Editing a nanobody against a group II intron maturase-specific domain protein

The starting design is a 116-residue nanobody (VHH) that sits on a mostly helical face of its target, a group II intron maturase-specific domain-containing protein from a Lentisphaerota bacterium.

Target sequence: MGKTRTGIHAESLLRFRRKVRKLTARDRGRSLAAVIGELNSLLRGWGGYFRPGLCETLAGELDHWIRRRLRAYVWTQWQLPRTRVSNLVERGTAQRWAVAVGNTRKGAWRLSKNGTVCAALPDDWFTRSAGVILLGSFCQ

Starting nanobody: EVQLVESGGGLVQAGGSLGLSCSASGLSIFFFAMGWYRQAPGKQREFVARIYVNGDTDYADTVKGRFTISRDNAKNTVYLQMNSLKPEDTAVYYCSSEYTEDKSYWGQGTLVTVSS

All structures here are modelled, and every verdict on binding is a prediction from them, not a measurement. Numbering runs sequentially along each chain and follows no antibody scheme.

All three binding loops converge on the target stretch from Pro122 to Gly131. In CDR1, Phe31 rests against target Val74, Trp78, Arg91 and Trp125, and Ala33 meets target Ser129. In CDR2, Tyr52, Val53 and Asn54 run along target Arg128 to Gly131, while Asp56 pairs with target Arg44. In CDR3, Glu98 forms a salt bridge with target Arg128, Tyr99 and Thr100 cover target Pro122 and Trp125, and Lys103 reaches the backbone of target Glu90.

Each round edits the parent, the best nanobody so far. Residues belong to the binder unless marked as the target's.

Round 1. The set of Ala33 to Thr, Glu98 to Val and Tyr99 to Met is predicted to be highly detrimental to binding relative to the parent. The variant has no reliable placement on the target, so only the old contacts offer clues. Valine cannot keep the salt bridge to target Arg128, and methionine lacks the ring that lies against target Arg91, Pro122 and Trp125. The starting design remains the parent.

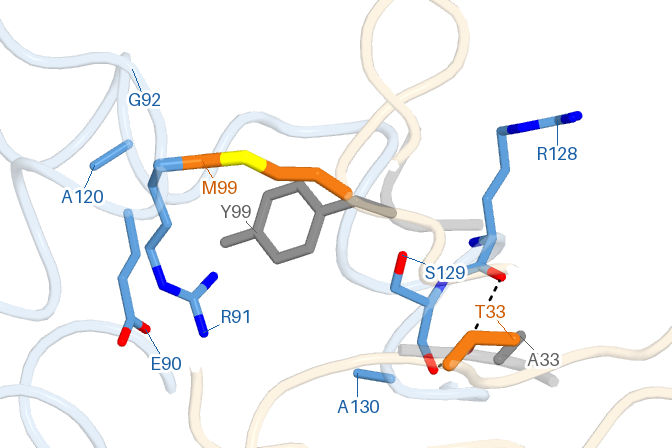
Tyr99 to Met and Ala33 to Thr, with old side chains in gray, new ones in orange, and target residues including Arg91, Ala120 and Ser129 in blue. Each close-up shows one of several predicted models, with close polar atoms joined by dashes; a bond that most other predictions lack is treated as absent in the text.

Round 2. Swap in Ala33 to Leu, Asn54 to Asp and Tyr99 to Leu, and the nanobody ends up a much weaker binder in the prediction. No convincing complex emerges. Leu33 may crowd target Ser129 where a methyl group fits, and Leu99 offers neither tyrosine's flat face nor its hydroxyl. The edits are dropped.

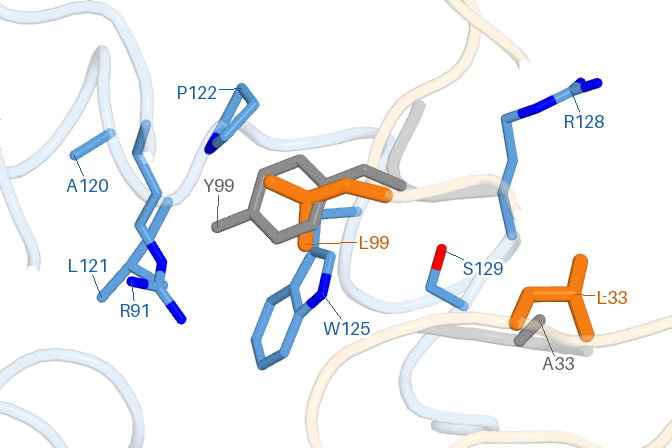
Tyr99 to Leu and Ala33 to Leu, overlaid on the parent's pose beside target Arg91, Pro122, Trp125 and Ser129.

Round 3. If Phe31 to Arg, Tyr52 to Asp and Thr100 to Lys are introduced, the computed verdict is severe impairment. The binding arrangement becomes uncertain. Three uncharged packing residues all acquire charges, which are plausibly costly to shield from water against target Trp125, Ser129 and Pro122. The parent stands.

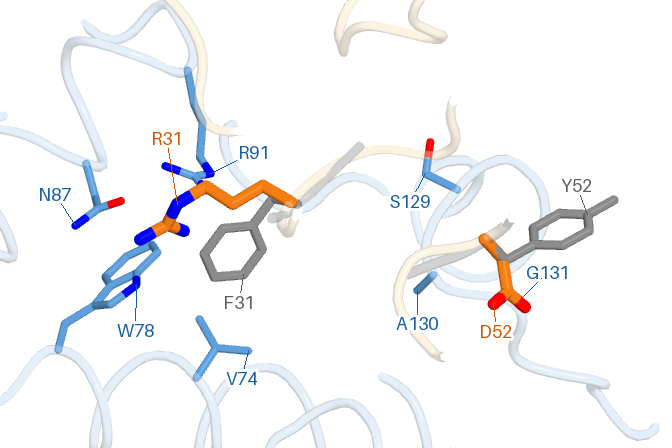
Phe31 to Arg and Tyr52 to Asp, overlaid on the parent's pose near target Val74, Trp78, Arg91 and Ser129.

Round 4. With Ala33 to Arg, Tyr52 to Glu and Val53 to Glu in place, the modelled binder appears to fall far short of the parent. It finds no dependable seat. All three original side chains touch target Ser129, suggesting that this close-fitting patch has little tolerance for long, charged replacements. None is kept.

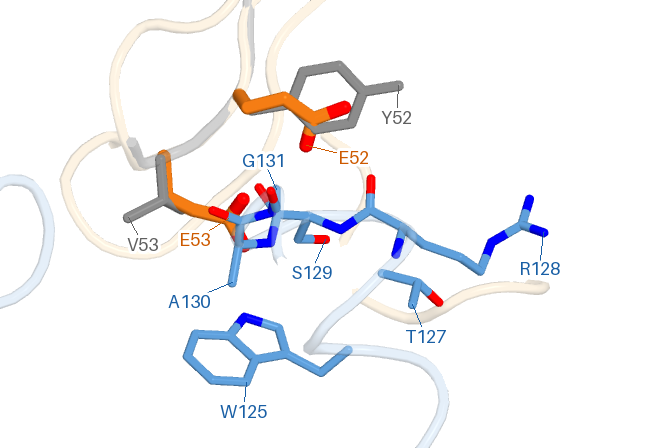
Val53 to Glu and Tyr52 to Glu, superimposed on the parent's pose along target Arg128, Ser129, Ala130 and Gly131.

Round 5. Evaluating Phe31 to Ser, Ala33 to Thr, Asp56 to Gly and Glu101 to Arg suggests much poorer predicted binding. The new contacts cannot be trusted. Serine is probably too small to replace the ring against target Val74 and Trp78, and threonine adds a branch beside target Ser129, but the four effects cannot be separated. The parent is unchanged.

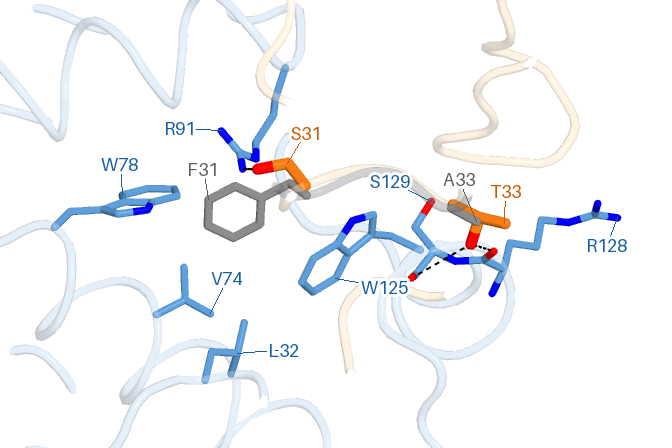
Phe31 to Ser and Ala33 to Thr, with target Val74, Trp78, Trp125 and Ser129.

Round 6. Together, Phe31 to Pro, Asn54 to Phe, Tyr99 to Phe and Lys103 to Arg are expected to be detrimental to binding. Pro31 keeps the backbone hydrogen bond to target Trp125 but packs only against target Arg91. Phe54 trades hydrogen bonds for a nonpolar patch of target Leu32, Ala33, Ile36 and Ala130. Phe99 preserves the ring packing but loses the bonds to target Arg91 and Ala120, and Arg103 bonds to the backbone of target Arg91. The losses seem to outweigh the gains, and the set is discarded.

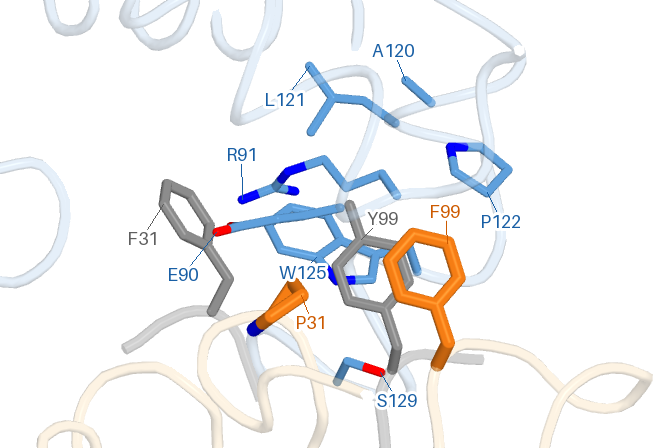
Tyr99 to Phe and Phe31 to Pro, with target Arg91, Ala120, Pro122 and Trp125.

Round 7. Swap in Tyr52 to Trp, Val53 to Lys, Thr100 to Val and Lys103 to Arg, and predicted binding ends up far weaker. The complex is poorly defined. In the parent, Val53 bonds backbone to backbone with target Ser129 and touches target Ala130. A lysine there, next to a bulkier ring at 52, could disrupt that close approach. The parent stays.

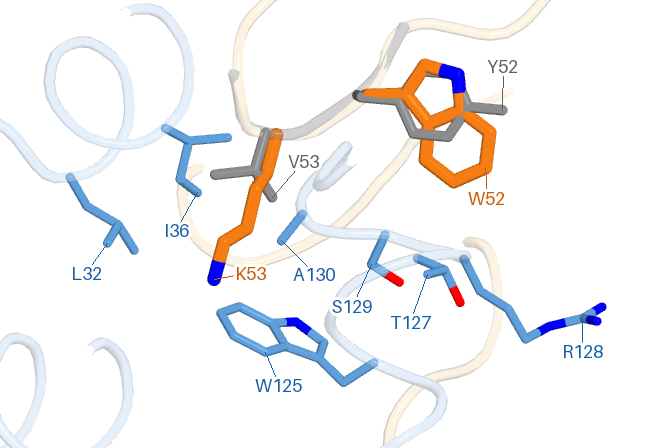
Tyr52 to Trp and Val53 to Lys, overlaid on the parent's pose by target Trp125, Arg128, Ser129 and Ala130.

Round 8. If Phe31 to Pro, Tyr52 to Ile and Asn54 to Gln go in, the prediction is a large loss of binding. With no credible placement, the cause is open. Branched isoleucine may be a poor substitute for the flat ring lying along target Arg128, Ser129 and Gly131. Nothing carries forward.

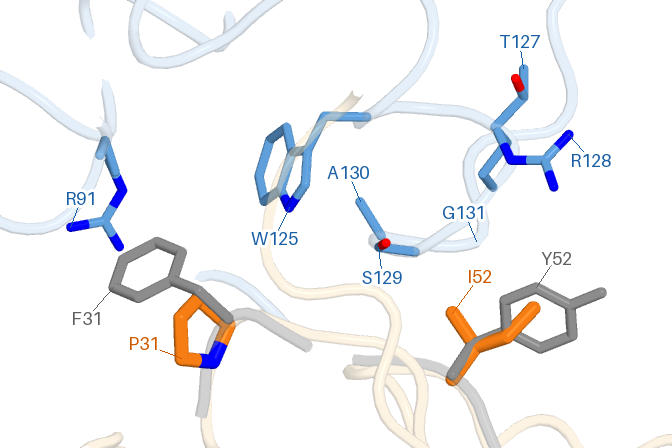
Phe31 to Pro and Tyr52 to Ile, set onto the parent's pose with target Arg91, Trp125, Arg128 and Gly131.

Round 9. With Phe31 to Arg, Asn54 to Ser and Tyr99 to Val in place, the binder is predicted to underperform the parent badly. Arg31 gains a salt bridge to target Glu90 and a hydrogen bond to target Asn87, and Ser54 retains the backbone bond to target Ala130. Val99, however, only grazes target Trp125 and Ser129. Glu98 also loses its packing against target Arg128, and Lys103 its bond to target Glu90. The new CDR1 contacts apparently cannot make up for a loosened CDR3, and the edits are dropped.

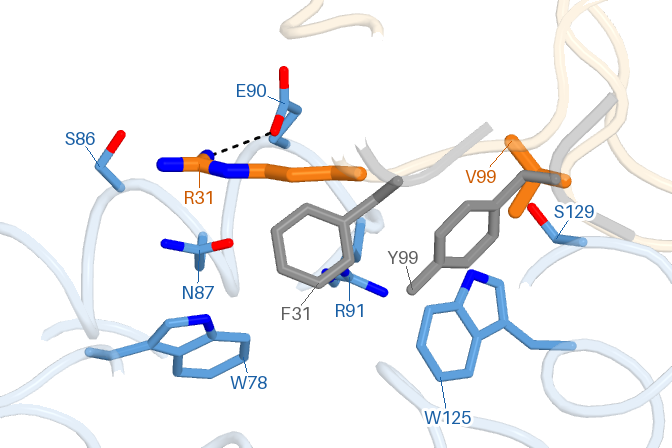
Phe31 to Arg and Tyr99 to Val, with target Asn87, Glu90, Trp125 and Ser129.

Round 10. Modelling Tyr52 to His, Val53 to Thr and Tyr99 to Glu suggests far poorer binding. No settled arrangement appears. Glu99 would put a carboxylate against the nonpolar rings of target Pro122 and Trp125, while the other edits make the CDR2 surface more polar. Either change could contribute. The parent holds.

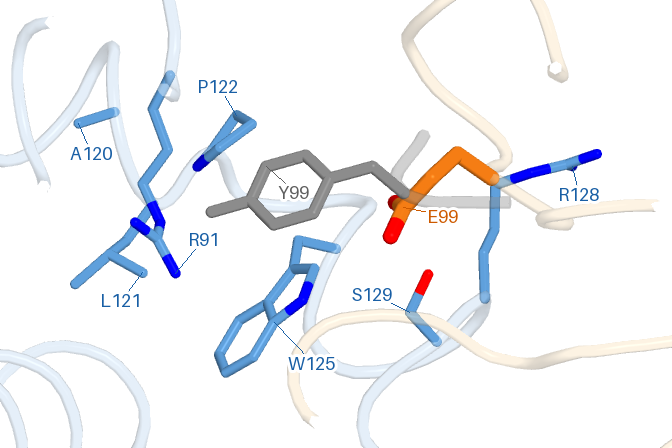
Tyr99 to Glu, overlaid on the parent's pose among target Arg91, Pro122 and Trp125.

Round 11. The combination of Phe32 to Ser, Ala33 to Asp, Glu101 to Val and Lys103 to Arg is computed to be very harmful to binding. Its position on the target is unresolved. Phe32 only brushes target Ser129 in the parent, though it may support the loop, and Asp33 would press a charge against that same serine. The set is not kept.

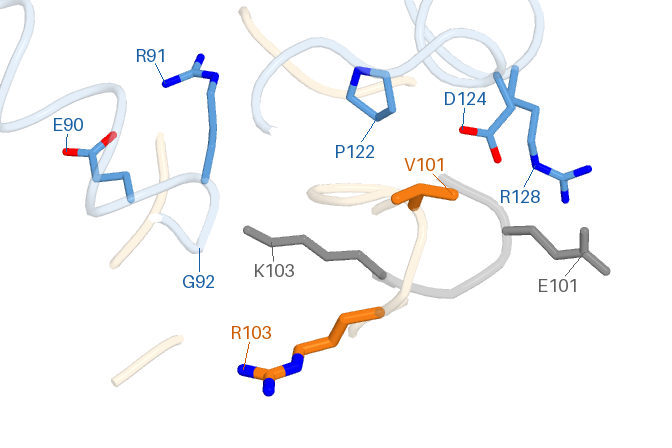
Glu101 to Val and Lys103 to Arg, superimposed on the parent's pose near target Glu90, Arg91, Asp124 and Arg128.

Round 12. Swap in Val53 to Ile, Tyr99 to Phe, Glu101 to Arg and Lys103 to Arg, and the expected result is a weaker binder. Ile53 keeps valine's contacts and also reaches target Trp125, while Arg103 holds the backbone of target Glu90 as lysine does. Phe99 gives up the bonds to target Arg91 and Ala120, Arg101 brings a like charge near target Arg128, and Asn54 loses its bond to target Gly131. These polar costs may add up. The parent is still the starting design.

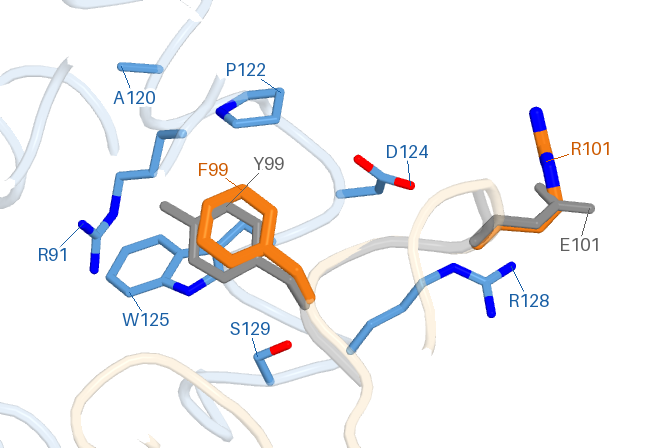
Tyr99 to Phe and Glu101 to Arg, with target Arg91, Asp124, Trp125 and Arg128.

Round 13. If Phe31 to Tyr, Tyr99 to His and Lys103 to Ile are introduced, the modelled verdict is heavy impairment. There is no trustworthy complex to inspect. Histidine is smaller and more polar than tyrosine and may cover target Pro122 and Trp125 poorly, and isoleucine's side chain cannot bond to the backbone of target Glu90. The edits are discarded.

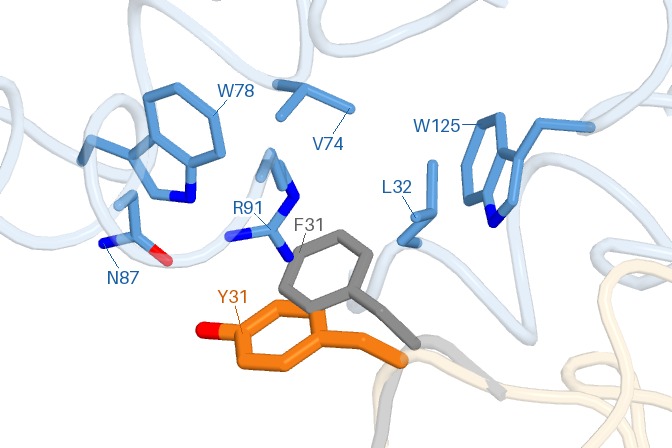
Phe31 to Tyr, overlaid on the parent's pose beside target Val74, Trp78, Arg91 and Trp125.

Round 14. With Asn54 to Phe, Asp56 to Arg and Lys103 to Arg in place, the nanobody is predicted to outbind the parent. Phe54 gives up hydrogen bonds to target Ala130 and Gly131 and spreads over target Leu32, Ala33, Ile36 and Ala130, a natural match for a hydrophobic ring. Arg56 exchanges the salt bridge with target Arg44 for a bond to the backbone of target Gly131 and contact with target Ile133. Arg103 bonds to the target backbone at Arg91 instead of Glu90. Phe31, meanwhile, stops packing against target Val74, Trp78 and Trp125 and meets target Glu90, and both it and Ala33 gain backbone bonds to target Ser129.

Phe54 and Arg103 also appear in round 6, so the accompanying edits matter, and no single change can take the credit. This variant becomes the parent.

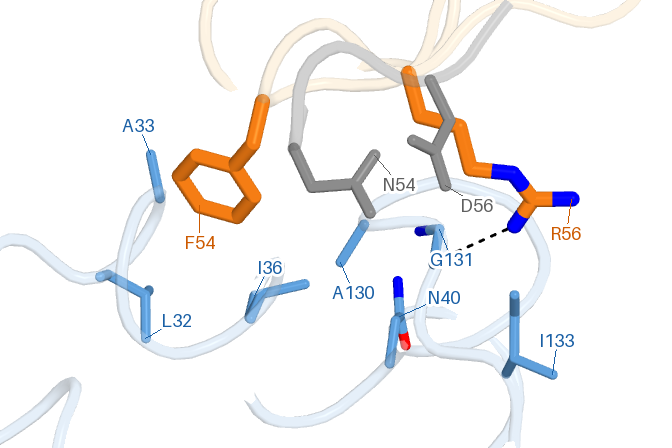
Asn54 to Phe and Asp56 to Arg, with target Leu32, Ala33, Ile36, Gly131 and Ile133.

Round 15. Evaluating Tyr52 to Gln, Arg56 to Tyr, Thr100 to Ile and Glu101 to Tyr points to much poorer predicted binding than the new parent's. The variant cannot be placed reliably. It removes the ring along target Arg128 to Gly131, the arginine that bonds to target Gly131, and the salt bridge Glu101 makes with target Arg128 in this parent. Which loss matters most is unclear. The round 14 design stays.

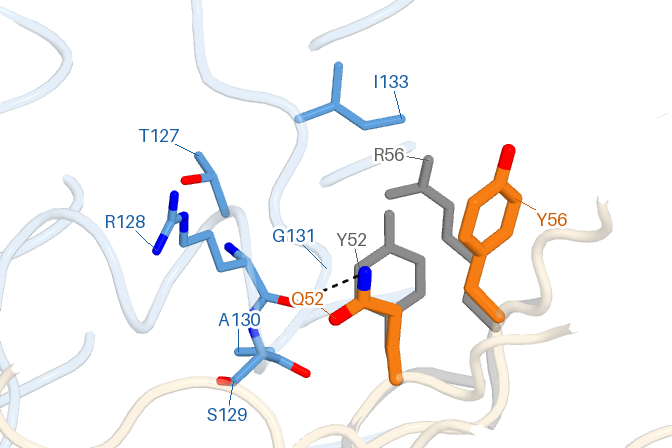
Tyr52 to Gln and Arg56 to Tyr, with target Arg128, Ser129, Gly131 and Ile133.

Round 16. Relative to the parent, Ala33 to Leu, Val53 to Thr, Phe54 to Leu and Tyr99 to Leu are expected to be strongly detrimental to binding. No clear binding mode results. As in round 2, crowding at target Ser129 and the missing ring against target Pro122 and Trp125 are plausible causes. None of the four is retained.

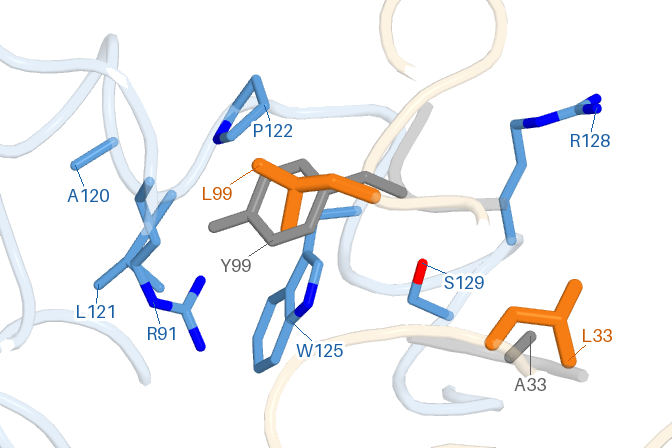
Tyr99 to Leu and Ala33 to Leu, with target Arg91, Pro122, Trp125 and Ser129.

Round 17. Swap in Phe30 to Gly, Phe31 to Pro, Tyr99 to Phe and Glu101 to Arg, and the nanobody ends up a stronger binder in the prediction. Position 30 has no lasting target contact before or after. Pro31 keeps the packing against target Glu90 and Arg91 and the backbone bond to target Trp125, though positions 31 and 33 lose their bonds to target Ser129. Phe99 retains the ring contacts, loses the bonds to target Arg91 and Ala120, and regains a backbone bond to target Ser129. Arg101 keeps its backbone bond to target Asp124 but replaces the salt bridge to target Arg128 with a like-charge pairing. Elsewhere, Ser28 now touches and hydrogen-bonds to target Glu90, and Phe54 reaches target Trp125.

Gly30 and Pro31 may reshape CDR1, and Arg101 removes a negative charge near target Asp124. Still, Pro31, Phe99 and Arg101 all occur in earlier losing sets, and the contacts do not fully explain the reversal. All four edits are kept.

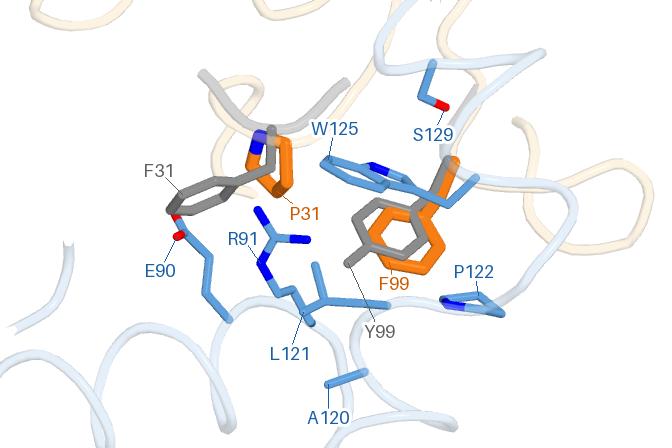
Tyr99 to Phe and Phe31 to Pro, with target Glu90, Arg91, Pro122, Trp125 and Ser129.

The round 17 design is the best overall, with a confidently modelled interface and far better predicted binding than the start. It carries Phe54, Arg56 and Arg103 from round 14, and Gly30, Pro31, Phe99 and Arg101 from round 17.

Final nanobody: EVQLVESGGGLVQAGGSLGLSCSASGLSIGPFAMGWYRQAPGKQREFVARIYVFGRTDYADTVKGRFTISRDNAKNTVYLQMNSLKPEDTAVYYCSSEFTRDRSYWGQGTLVTVSS

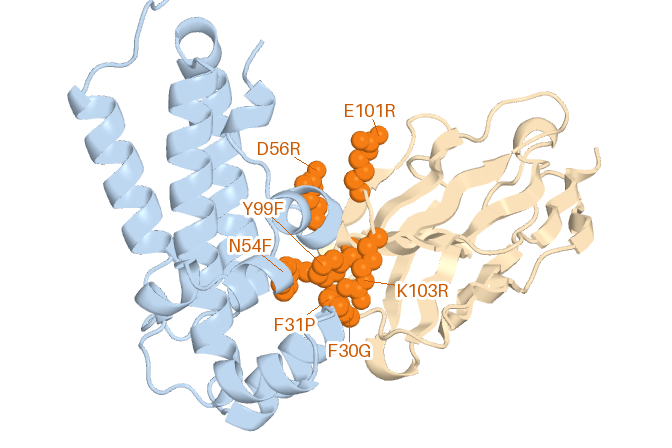
The whole final complex, with the target in pale blue, the binder in pale orange, and side chains that differ from the start as orange spheres.

Because every round changes several residues, the preferences of individual positions are inferences. The predictions favor a close fit around target Pro122 to Gly131: a small Ala33, a flat Tyr52, a compact nonpolar Val53, an acidic Glu98 facing target Arg128, and Thr100 against target Pro122, Asp124 and Trp125. At 99 they favor a six-membered aromatic ring, with the hydroxyl dispensable in the final setting.

Around that core, they favor a combination of hydrophobic Phe54 on the patch around target Leu32 and Ile36, with arginines at 56 and 103 bonding to the target backbone. Pro31 and Arg101 appear in an improved design only with that combination present and alongside Gly30 and Phe99. The changes to avoid, on these predictions, are enlarging Ala33, replacing Tyr52 or Thr100, making position 53 polar or charged, and putting an aliphatic, acidic or histidine side chain at 99.